Edits to an antibody Fv against a DUF6301 family protein

The target is a DUF6301 family protein from Cellulomonas dongxiuzhuiae: MNEEKDAVAQAAAAQEVAVLLEALGQVAWPADREVVLRLAEGLGWRVTRASSAGLRFVTSLAVDDPRARALLGDESAGTSKLESLTVNVSDRDEADAAAVHAAFESVCASVADVLGPEVRRDAWEYPRRAWDFASGGRIVLQDLHDVVILKLLSRDMADLERDEVRLGIDPNRVPGTGHDDLENALRQMRRCGRSEGRGQ

The starting Fv, numbered sequentially along each chain, is: VH: QVQLVQSGAEVKKPGASVKVSCKASGYTITDYRIGWFRQAPGQGLEWIGDILLKFGNTNYNEIFKGKATMTADTSTNTAYMELSSLRSEDTAVYYCSRTYGDGSFKYWGQGTLVTVSS VL: DIQMTQRPDSLSASVGDRVTMSCKSSQSLFSYSGTQYYLTWYQQKPGQPPKLLIYWADMQQSGVPDRFSGSGSGTDFTFTISSLQPEDIATYYCQNGYKYPWTFGQGTKVEIK

Here is the predicted structure of the unmutated complex.
Amino acid sequence: MNEEKDAVAQAAAAQEVAVLLEALGQVAWPADREVVLRLAEGLGWRVTRASSAGLRFVTSLAVDDPRARALLGDESAGTSKLESLTVNVSDRDEADAAAVHAAFESVCASVADVLGPEVRRDAWEYPRRAWDFASGGRIVLQDLHDVVILKLLSRDMADLERDEVRLGIDPNRVPGTGHDDLENALRQMRRCGRSEGRGQ
Amino acid sequence: QVQLVQSGAEVKKPGASVKVSCKASGYTITDYRIGWFRQAPGQGLEWIGDILLKFGNTNYNEIFKGKATMTADTSTNTAYMELSSLRSEDTAVYYCSRTYGDGSFKYWGQGTLVTVSS
Amino acid sequence: DIQMTQRPDSLSASVGDRVTMSCKSSQSLFSYSGTQYYLTWYQQKPGQPPKLLIYWADMQQSGVPDRFSGSGSGTDFTFTISSLQPEDIATYYCQNGYKYPWTFGQGTKVEIK
Repeated sequence: MNEEKDAVAQAAAAQEVAVLLEALGQVAWPADREVVLRLAEGLGWRVTRASSAGLRFVTSLAVDDPRARALLGDESAGTSKLESLTVNVSDRDEADAAAVHAAFESVCASVADVLGPEVRRDAWEYPRRAWDFASGGRIVLQDLHDVVILKLLSRDMADLERDEVRLGIDPNRVPGTGHDDLENALRQMRRCGRSEGRGQ
Repeated sequence: QVQLVQSGAEVKKPGASVKVSCKASGYTITDYRIGWFRQAPGQGLEWIGDILLKFGNTNYNEIFKGKATMTADTSTNTAYMELSSLRSEDTAVYYCSRTYGDGSFKYWGQGTLVTVSS
Repeated sequence: DIQMTQRPDSLSASVGDRVTMSCKSSQSLFSYSGTQYYLTWYQQKPGQPPKLLIYWADMQQSGVPDRFSGSGSGTDFTFTISSLQPEDIATYYCQNGYKYPWTFGQGTKVEIK
């Protein structure tokens, strides 16, 4: 392909990121399936799968794998609350991790232009940046070495991550190492009455 | 195009060692985690360990600590796994594979049959 | 270690049938930091390495036919072939990608009647 396609296709454009963040910043918590569907409609996204566990989309972003996924919790009650929305915000490059990292830094700059400086930066194996909305929801940008993802965490999920930080548990730890630690921390917090952590 | 090509089949006696190679092409092996697996005849898959050279991270399944050693040669873009003190139950096909970093493995070598017999 | 139990051990079905199999983990595969279920499904044909079909419990890998799908949450996961084809004869494995050691189910062998 020509240089013009490559230049356009590496990271979501700054304007696309700004439009996405404006829409995500308007979400009130708790959010349900209908809120996610209205959000996707306003962004011009197409639903490709729907289940009790979540929604999958093709996004309008100009990237070569324009998928998004909403994870919905607690399906047994017939309504589901949004836990997270994950959006691919770069081209997928399974051969050039440095190019993906450059795309990550580019999208980080686009997010910072809208939301200001990140509230958290982690440079562990999978670099990660976080920003908070006034609503308590959180934007997480992460370099997965083959693609950059942008996650919207619900207020409840962001609060769990904030609680992990307060307890000295690294939220950017190796996948699968933190679940037991978080459950232990939540038991500890229930014994101590942890309501003070919910005002963020 | 990402490919993993392994060394050929080996026949070994009990007590010997074997070193299996996994040559990567289409990417730089230091940038991605490579895992090693084995599969005994008619059995399921067993994870041996993985390595990410960029950060110096190695992880071994406890049952292979002291028995398996993972290394790499960045100048040849090749990963290695050496298994020592071979026993007949080490007879298996050995695989290298590349993770996306989420514990899933998309790219696999073709497998290396190691037969341990007296 | 997280134990992965698949059911059934084997099954036989006709071309065009809907095929389902289950995978149960001994503990939840949900990562709060990743906000995903780290459950992977593989297909393996005789003499070949495993082929990744489904990641994060329900995400289809690029290039995988639409008839393959995954679902489930917590500890209970299901893999479905909506319309079995002759080339789908294989053993299917689920894998824990939540925490070390990475562990696999014993497999479900799928055959054509």

All structures and binding changes here are computational predictions rather than measurements.

Round 1 applies VH D31A to the starting template, where Asp31 of CDR-H1 rests against target Ala97. Relative to the template, the edit makes the Fv a poorer predicted binder. Alanine only grazes target Glu125 and His145, and neighbouring VH Tyr32 also loses its packing against target Ala97. The longer aspartate probably helps seat this loop.

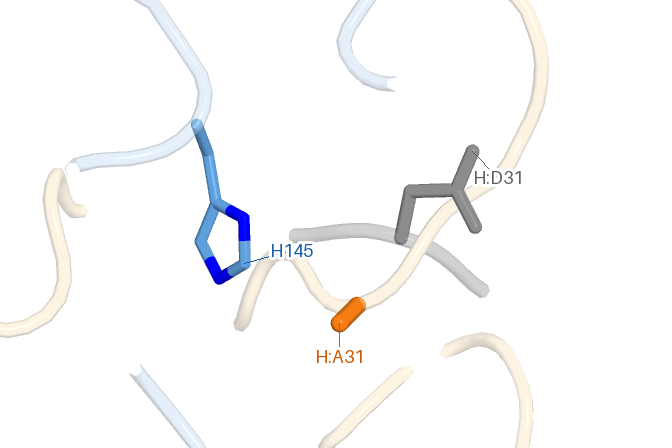
VH D31A near target His145, with the old side chain gray, the new one orange and target residues blue. Dashes in these pictures mark polar contacts in a single prediction; the text goes by what most predictions agree on, which may be fewer bonds.

Round 2 combines VH G26V + Y32L + L52V with VL Y100F. Gly26 brushes target Ala95, Tyr32 packs and hydrogen-bonds with target Ala97 and His145, Leu52 meets target Glu125, and Tyr100 meets target Val174. The set is predicted to hinder binding severely. No reliable complex emerges, and no single edit can be blamed.

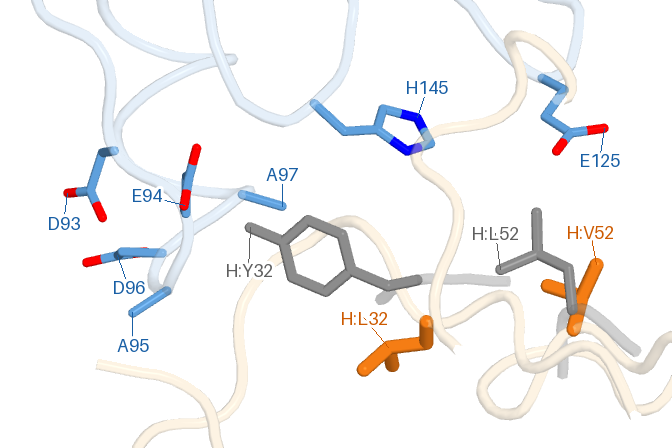
VH Y32L + L52V overlaid on the template's pose, with target Ala97, Glu125 and His145.

Round 3 combines VH G101L + Y107R with VL Y38R + Y55H. Gly101 skims target Tyr126 and Pro175, Tyr107 hydrogen-bonds to target Glu94, Tyr38 lies against target Pro175, and Tyr55 hydrogen-bonds to target Arg67. Predicted binding gets much worse. The pose is too uncertain to read, though replacing several contacting tyrosines together may remove too much support.

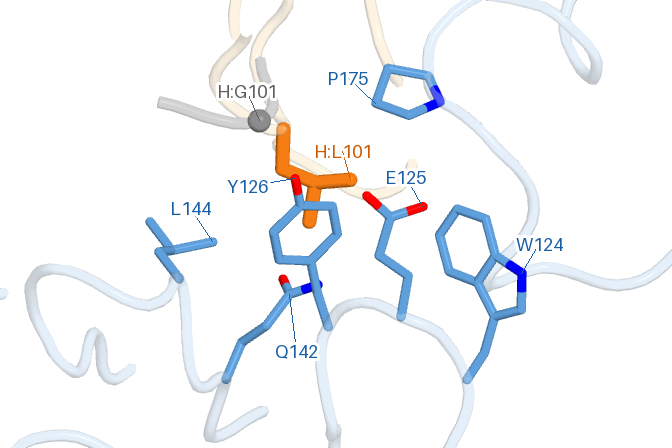
VH G101L overlaid on the template's pose, with target Tyr126, Leu144 and Pro175.

Round 4 makes VH G101A, at the CDR-H3 glycine that skims target Tyr126 and Pro175. The Fv becomes a better predicted binder, and the edit enters the template. Alanine has no persistent target contact here, so direct interactions do not explain the gain. A methyl group may restrain the loop while adding little bulk. Meanwhile, the backbone hydrogen bond to target Gly176 passes from VL Tyr98 to VL Tyr100.

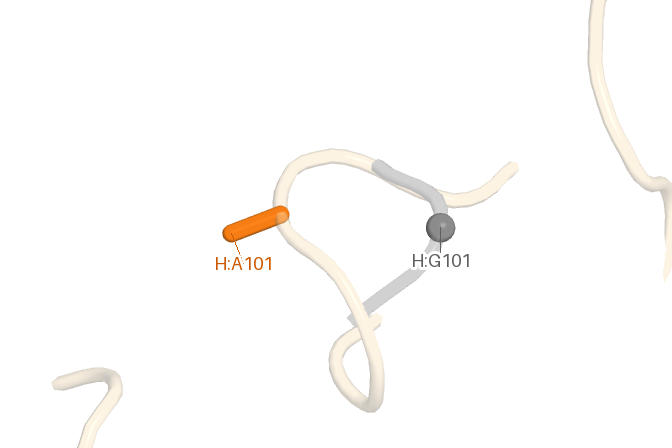
VH G101A, with no target residue near enough to be drawn.

Round 5 makes VL Y100R in CDR-L3, where tyrosine lies against target Pro175 and Gly176 and shares a backbone hydrogen bond with the latter. The edit is predicted to help binding and is kept. Arginine hydrogen-bonds to the backbone of target Pro175, plausibly because its long, donor-rich side chain suits an exposed loop carbonyl. A new salt bridge between VH Arg98 and target Glu94 may also contribute.

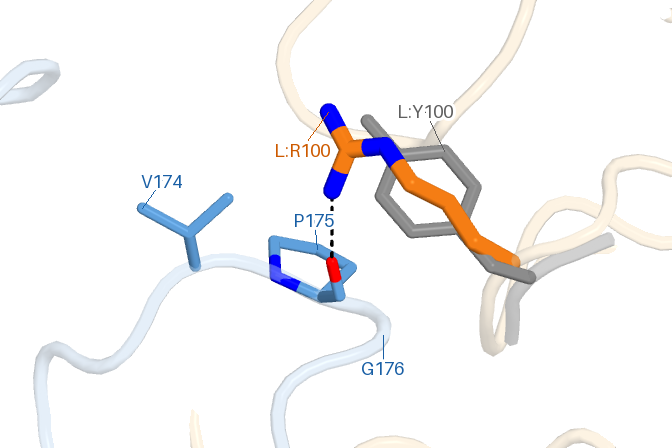
VL Y100R beside target Val174, Pro175 and Gly176.

Round 6 makes VH L52M in CDR-H2, where leucine leans on target Glu125. Modelled binding gets worse. Methionine keeps that contact, so the local picture explains little, although its flexibility may give less definite support. Elsewhere contacts are traded, with VH Tyr100 losing a hydrogen bond to target Glu94 and VH Tyr107 gaining one.

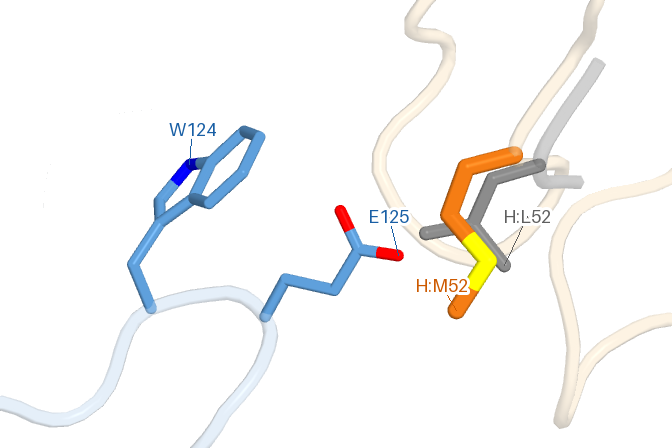
VH L52M beside target Trp124 and Glu125.

Round 7 combines VH Y32R + A101V with VL Y32F + R100K. In VH, Tyr32 engages target Ala97 and His145, and Ala101 now touches target Tyr126 and bonds to it through the backbone. In VL, Tyr32 covers target Met157 and Leu160, and Arg100 bonds to target Pro175. The result is a poorer predicted binder. VH Arg32 keeps both neighbours, but VH Val101 and VL Lys100 lose their hydrogen bonds, and VL Phe32 leaves target Met157 for Gly178 and His179. Any of these losses could be responsible.

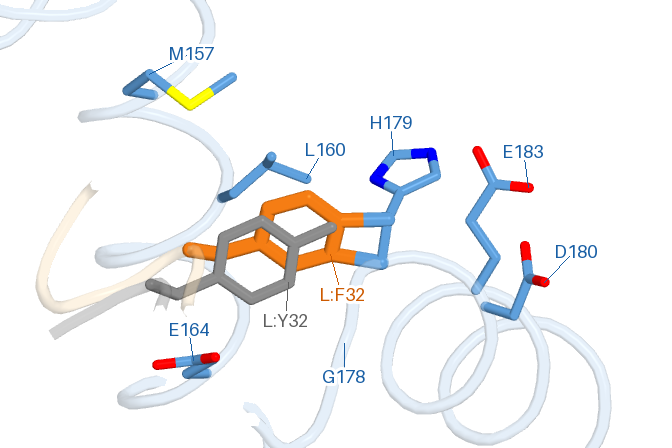
VL Y32F with target Met157, Leu160, Gly178 and His179.

Round 8 combines VH G26P + Y32L + A101E with VL S28G. The VH residues respectively brush target Ala95, engage target Ala97 and His145, and contact target Tyr126, while Ser28 has no regular partner. The set is predicted to hinder binding greatly. No dependable pose is found. Proline could distort CDR-H1, and glutamate may be unwelcome near target Glu125, but these effects cannot be separated.

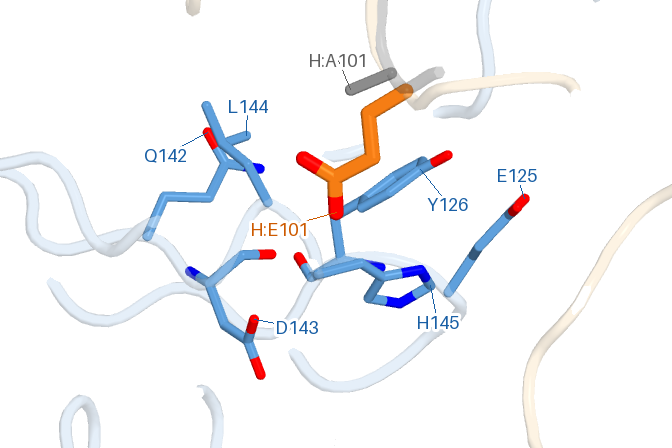
VH A101E overlaid on the template's pose, with target Glu125, Tyr126 and Leu144.

Round 9 combines VH Y27D + D31T with VL F30M + S62G. Tyr27 and Asp31 meet target Ala95 and Ala97, respectively, Phe30 sits against target Leu71 and Met157, and Ser62 grazes target Arg67. Computed binding gets far worse. The complex cannot be placed with confidence, and the loss of aromatic packing from both chains is only a possible cause.

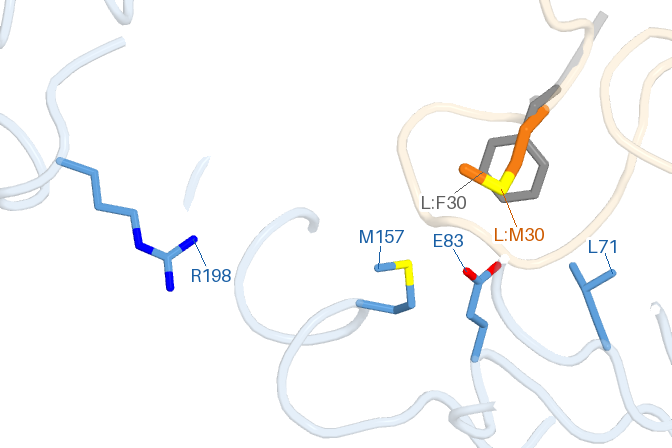
VL F30M with target Leu71, Glu83 and Met157.

Round 10 combines VH I34M + A101G with VL Q36K + Q60P. Ile34 has no lasting target contact, Ala101 meets target Tyr126, Gln36 hydrogen-bonds to target Arg69 and Thr86, and the Gln60 backbone bonds to target Arg67. The Fv becomes a much poorer predicted binder, without a trustworthy pose. Besides undoing round 4, the set puts lysine near a target arginine and constrains a hydrogen-bonding backbone with proline, any of which might be costly.

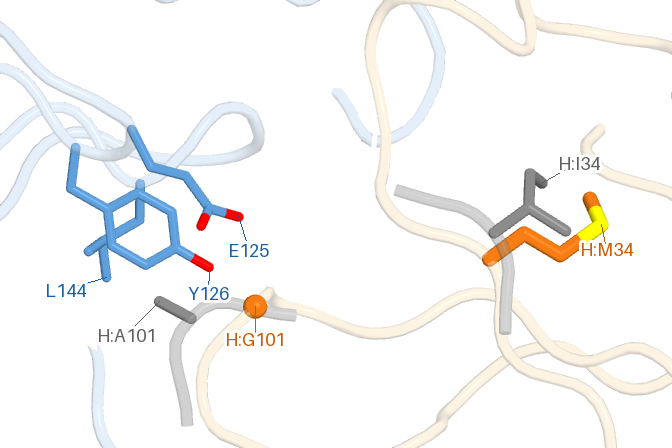
VH I34M + A101G with target Glu125, Tyr126 and Leu144.

Round 11 makes VL F30I + G34D + M59I + R100Q. Phe30 contacts target Leu71 and Met157, Gly34 brushes target Lys151, Met59 lies along target Arg56, Arg67 and Arg69, and Arg100 bonds to target Pro175. Together the edits are predicted to hinder binding sharply. Asp34 gains a salt bridge to target Lys151, but Ile30 merely skims target Glu83, Ile59 keeps only target Arg69, and Gln100 disengages. The new charge pair apparently cannot offset these losses.

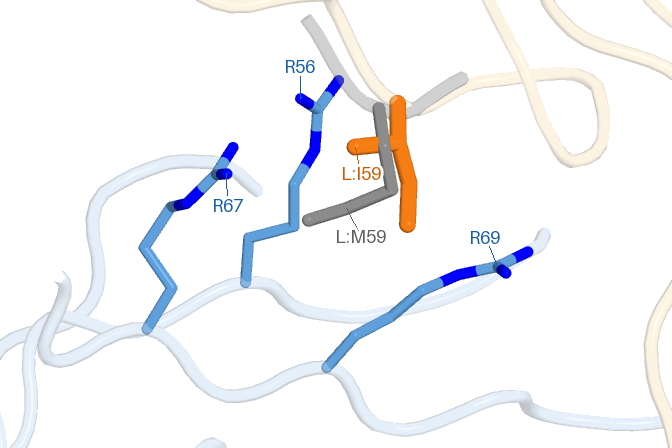
VL M59I with target Arg56, Arg67 and Arg69.

Round 12 makes VL Y37E in CDR-L1, where tyrosine has only glancing contact with target Leu71. Predicted binding gets much worse. Glutamate finds no stable partner, VL Phe30 loses target Met157, and VH Asp31 loses target Ala97. The tyrosine's own contact hardly explains so large a drop. Its ring may support the loop, and a charge may sit badly beside the target's leucine.

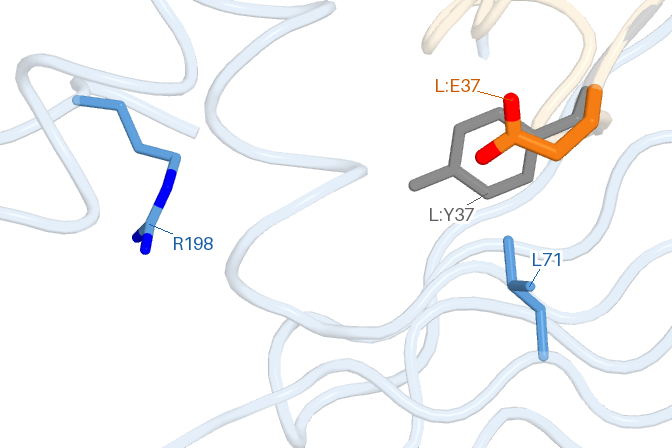
VL Y37E with target Leu71 and Arg198.

Round 13 makes VL F30I alone, replacing the CDR-L1 ring that contacts target Leu71 and Met157. The edit makes the Fv a far poorer predicted binder. Isoleucine meets target Arg187 instead, and VL Tyr32 leaves target Met157 and Leu160 while gaining a hydrogen bond to target Glu164. Hydrophobicity alone seems insufficient, and the flat ring probably holds the loop over this nonpolar patch. This edit could account for much of the loss in round 11.

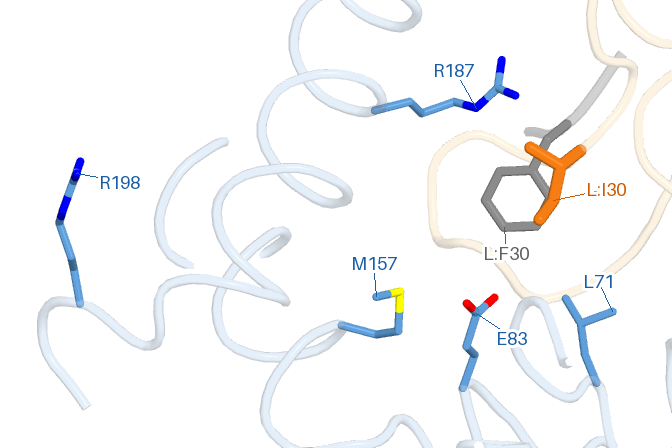
VL F30I with target Leu71, Met157 and Arg187.

Round 14 makes VH Y32K, where tyrosine lies against target Ala97 and His145 and hydrogen-bonds to the Ala97 backbone. The edit is predicted to hinder binding. Lysine contacts target His145 and bonds to its backbone, but gives up target Ala97. A broad ring probably fills the space between them better than a flexible chain, consistent with the arginine and leucine variants, although those carry other edits.

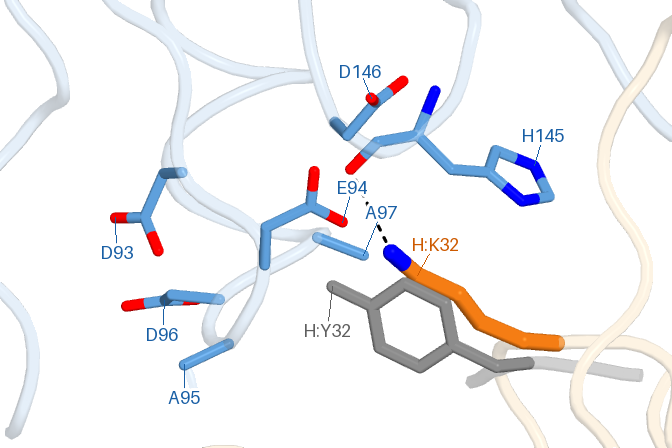
VH Y32K with target Ala97, His145 and Asp146.

Round 15 makes VL Y32W, where tyrosine covers target Met157 and Leu160 on a helix. Modelled binding gets worse. Tryptophan keeps target Leu160 and reaches Glu164 and Leu186, but loses Met157, as phenylalanine does in round 7. Tyrosine's size and hydroxyl together may position the ring best.

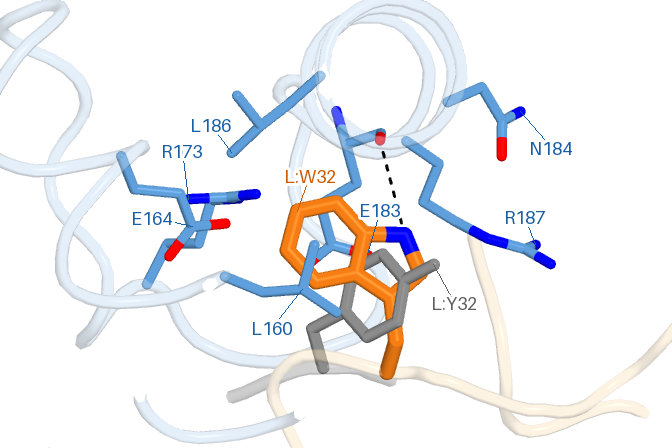
VL Y32W with target Leu160, Glu164 and Leu186.

Round 16 combines VH Y100Q with VL T35V + K99Y + W102F. Tyr100 hydrogen-bonds to target Glu94 and touches Asp146, Thr35 bonds to target Ser84 and touches Leu153, Lys99 meets target Gly176, and Trp102 grazes target Pro175. The Fv becomes a better predicted binder, and all four edits are kept. VH Gln100 hydrogen-bonds to target Asp146. VL Val35 nestles among target Glu83, Ser84, Leu153 and Met157, with a backbone bond to Ser84, while VL Tyr99 meets target Asp180 and VL Phe102 meets target Gly176. Valine plausibly suits its partly nonpolar site, but no edit can be credited individually.

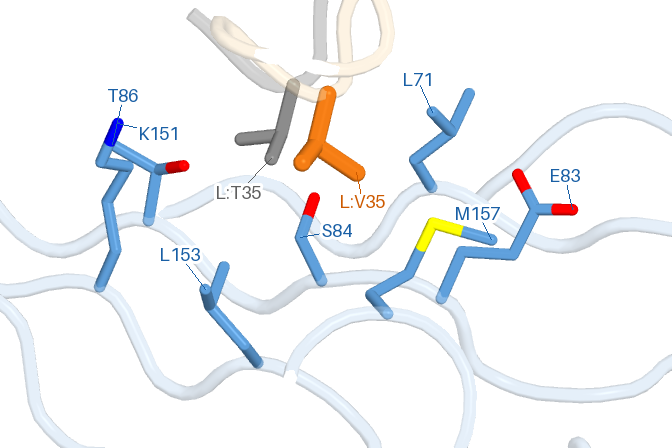
VL T35V with target Glu83, Ser84, Leu153 and Met157.

The best design carries VH Y100Q + G101A and VL T35V + K99Y + Y100R + W102F. It has a confidently modelled interface and is predicted to bind far better than the starting Fv: VH: QVQLVQSGAEVKKPGASVKVSCKASGYTITDYRIGWFRQAPGQGLEWIGDILLKFGNTNYNEIFKGKATMTADTSTNTAYMELSSLRSEDTAVYYCSRTQADGSFKYWGQGTLVTVSS VL: DIQMTQRPDSLSASVGDRVTMSCKSSQSLFSYSGVQYYLTWYQQKPGQPPKLLIYWADMQQSGVPDRFSGSGSGTDFTFTISSLQPEDIATYYCQNGYYRPFTFGQGTKVEIK

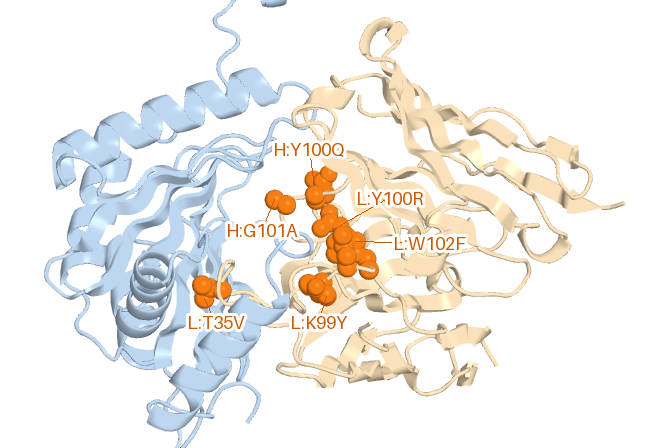
The final complex, with the target pale blue, the binder pale orange and side chains that differ from the start as orange spheres.

The predictions favor an aromatic CDR-L1 over target Leu71, Met157 and Leu160, with Phe30, Tyr32 and Tyr37 retained in VL. They also favor VH Asp31 at target Ala97, VH Tyr32 at target His145, VH Leu52 at target Glu125, a small alanine at VH 101, and arginine at VL 100 to bond to the backbone of the target's Pro175–Gly176 loop. Glutamine at VH 100 and valine, tyrosine and phenylalanine at VL 35, 99 and 102 are supported only as a group.

The modelled interface also rests on polar contacts not tested singly: VH Arg98, Lys106 and Tyr107 with target Glu94, VH Arg33 with target Glu125, and VL Gln36 and Asp58 with target Arg69. The predictions most strongly disfavor isoleucine at VL 30, glutamate at VL 37, and most sets that replace several established contacts at once.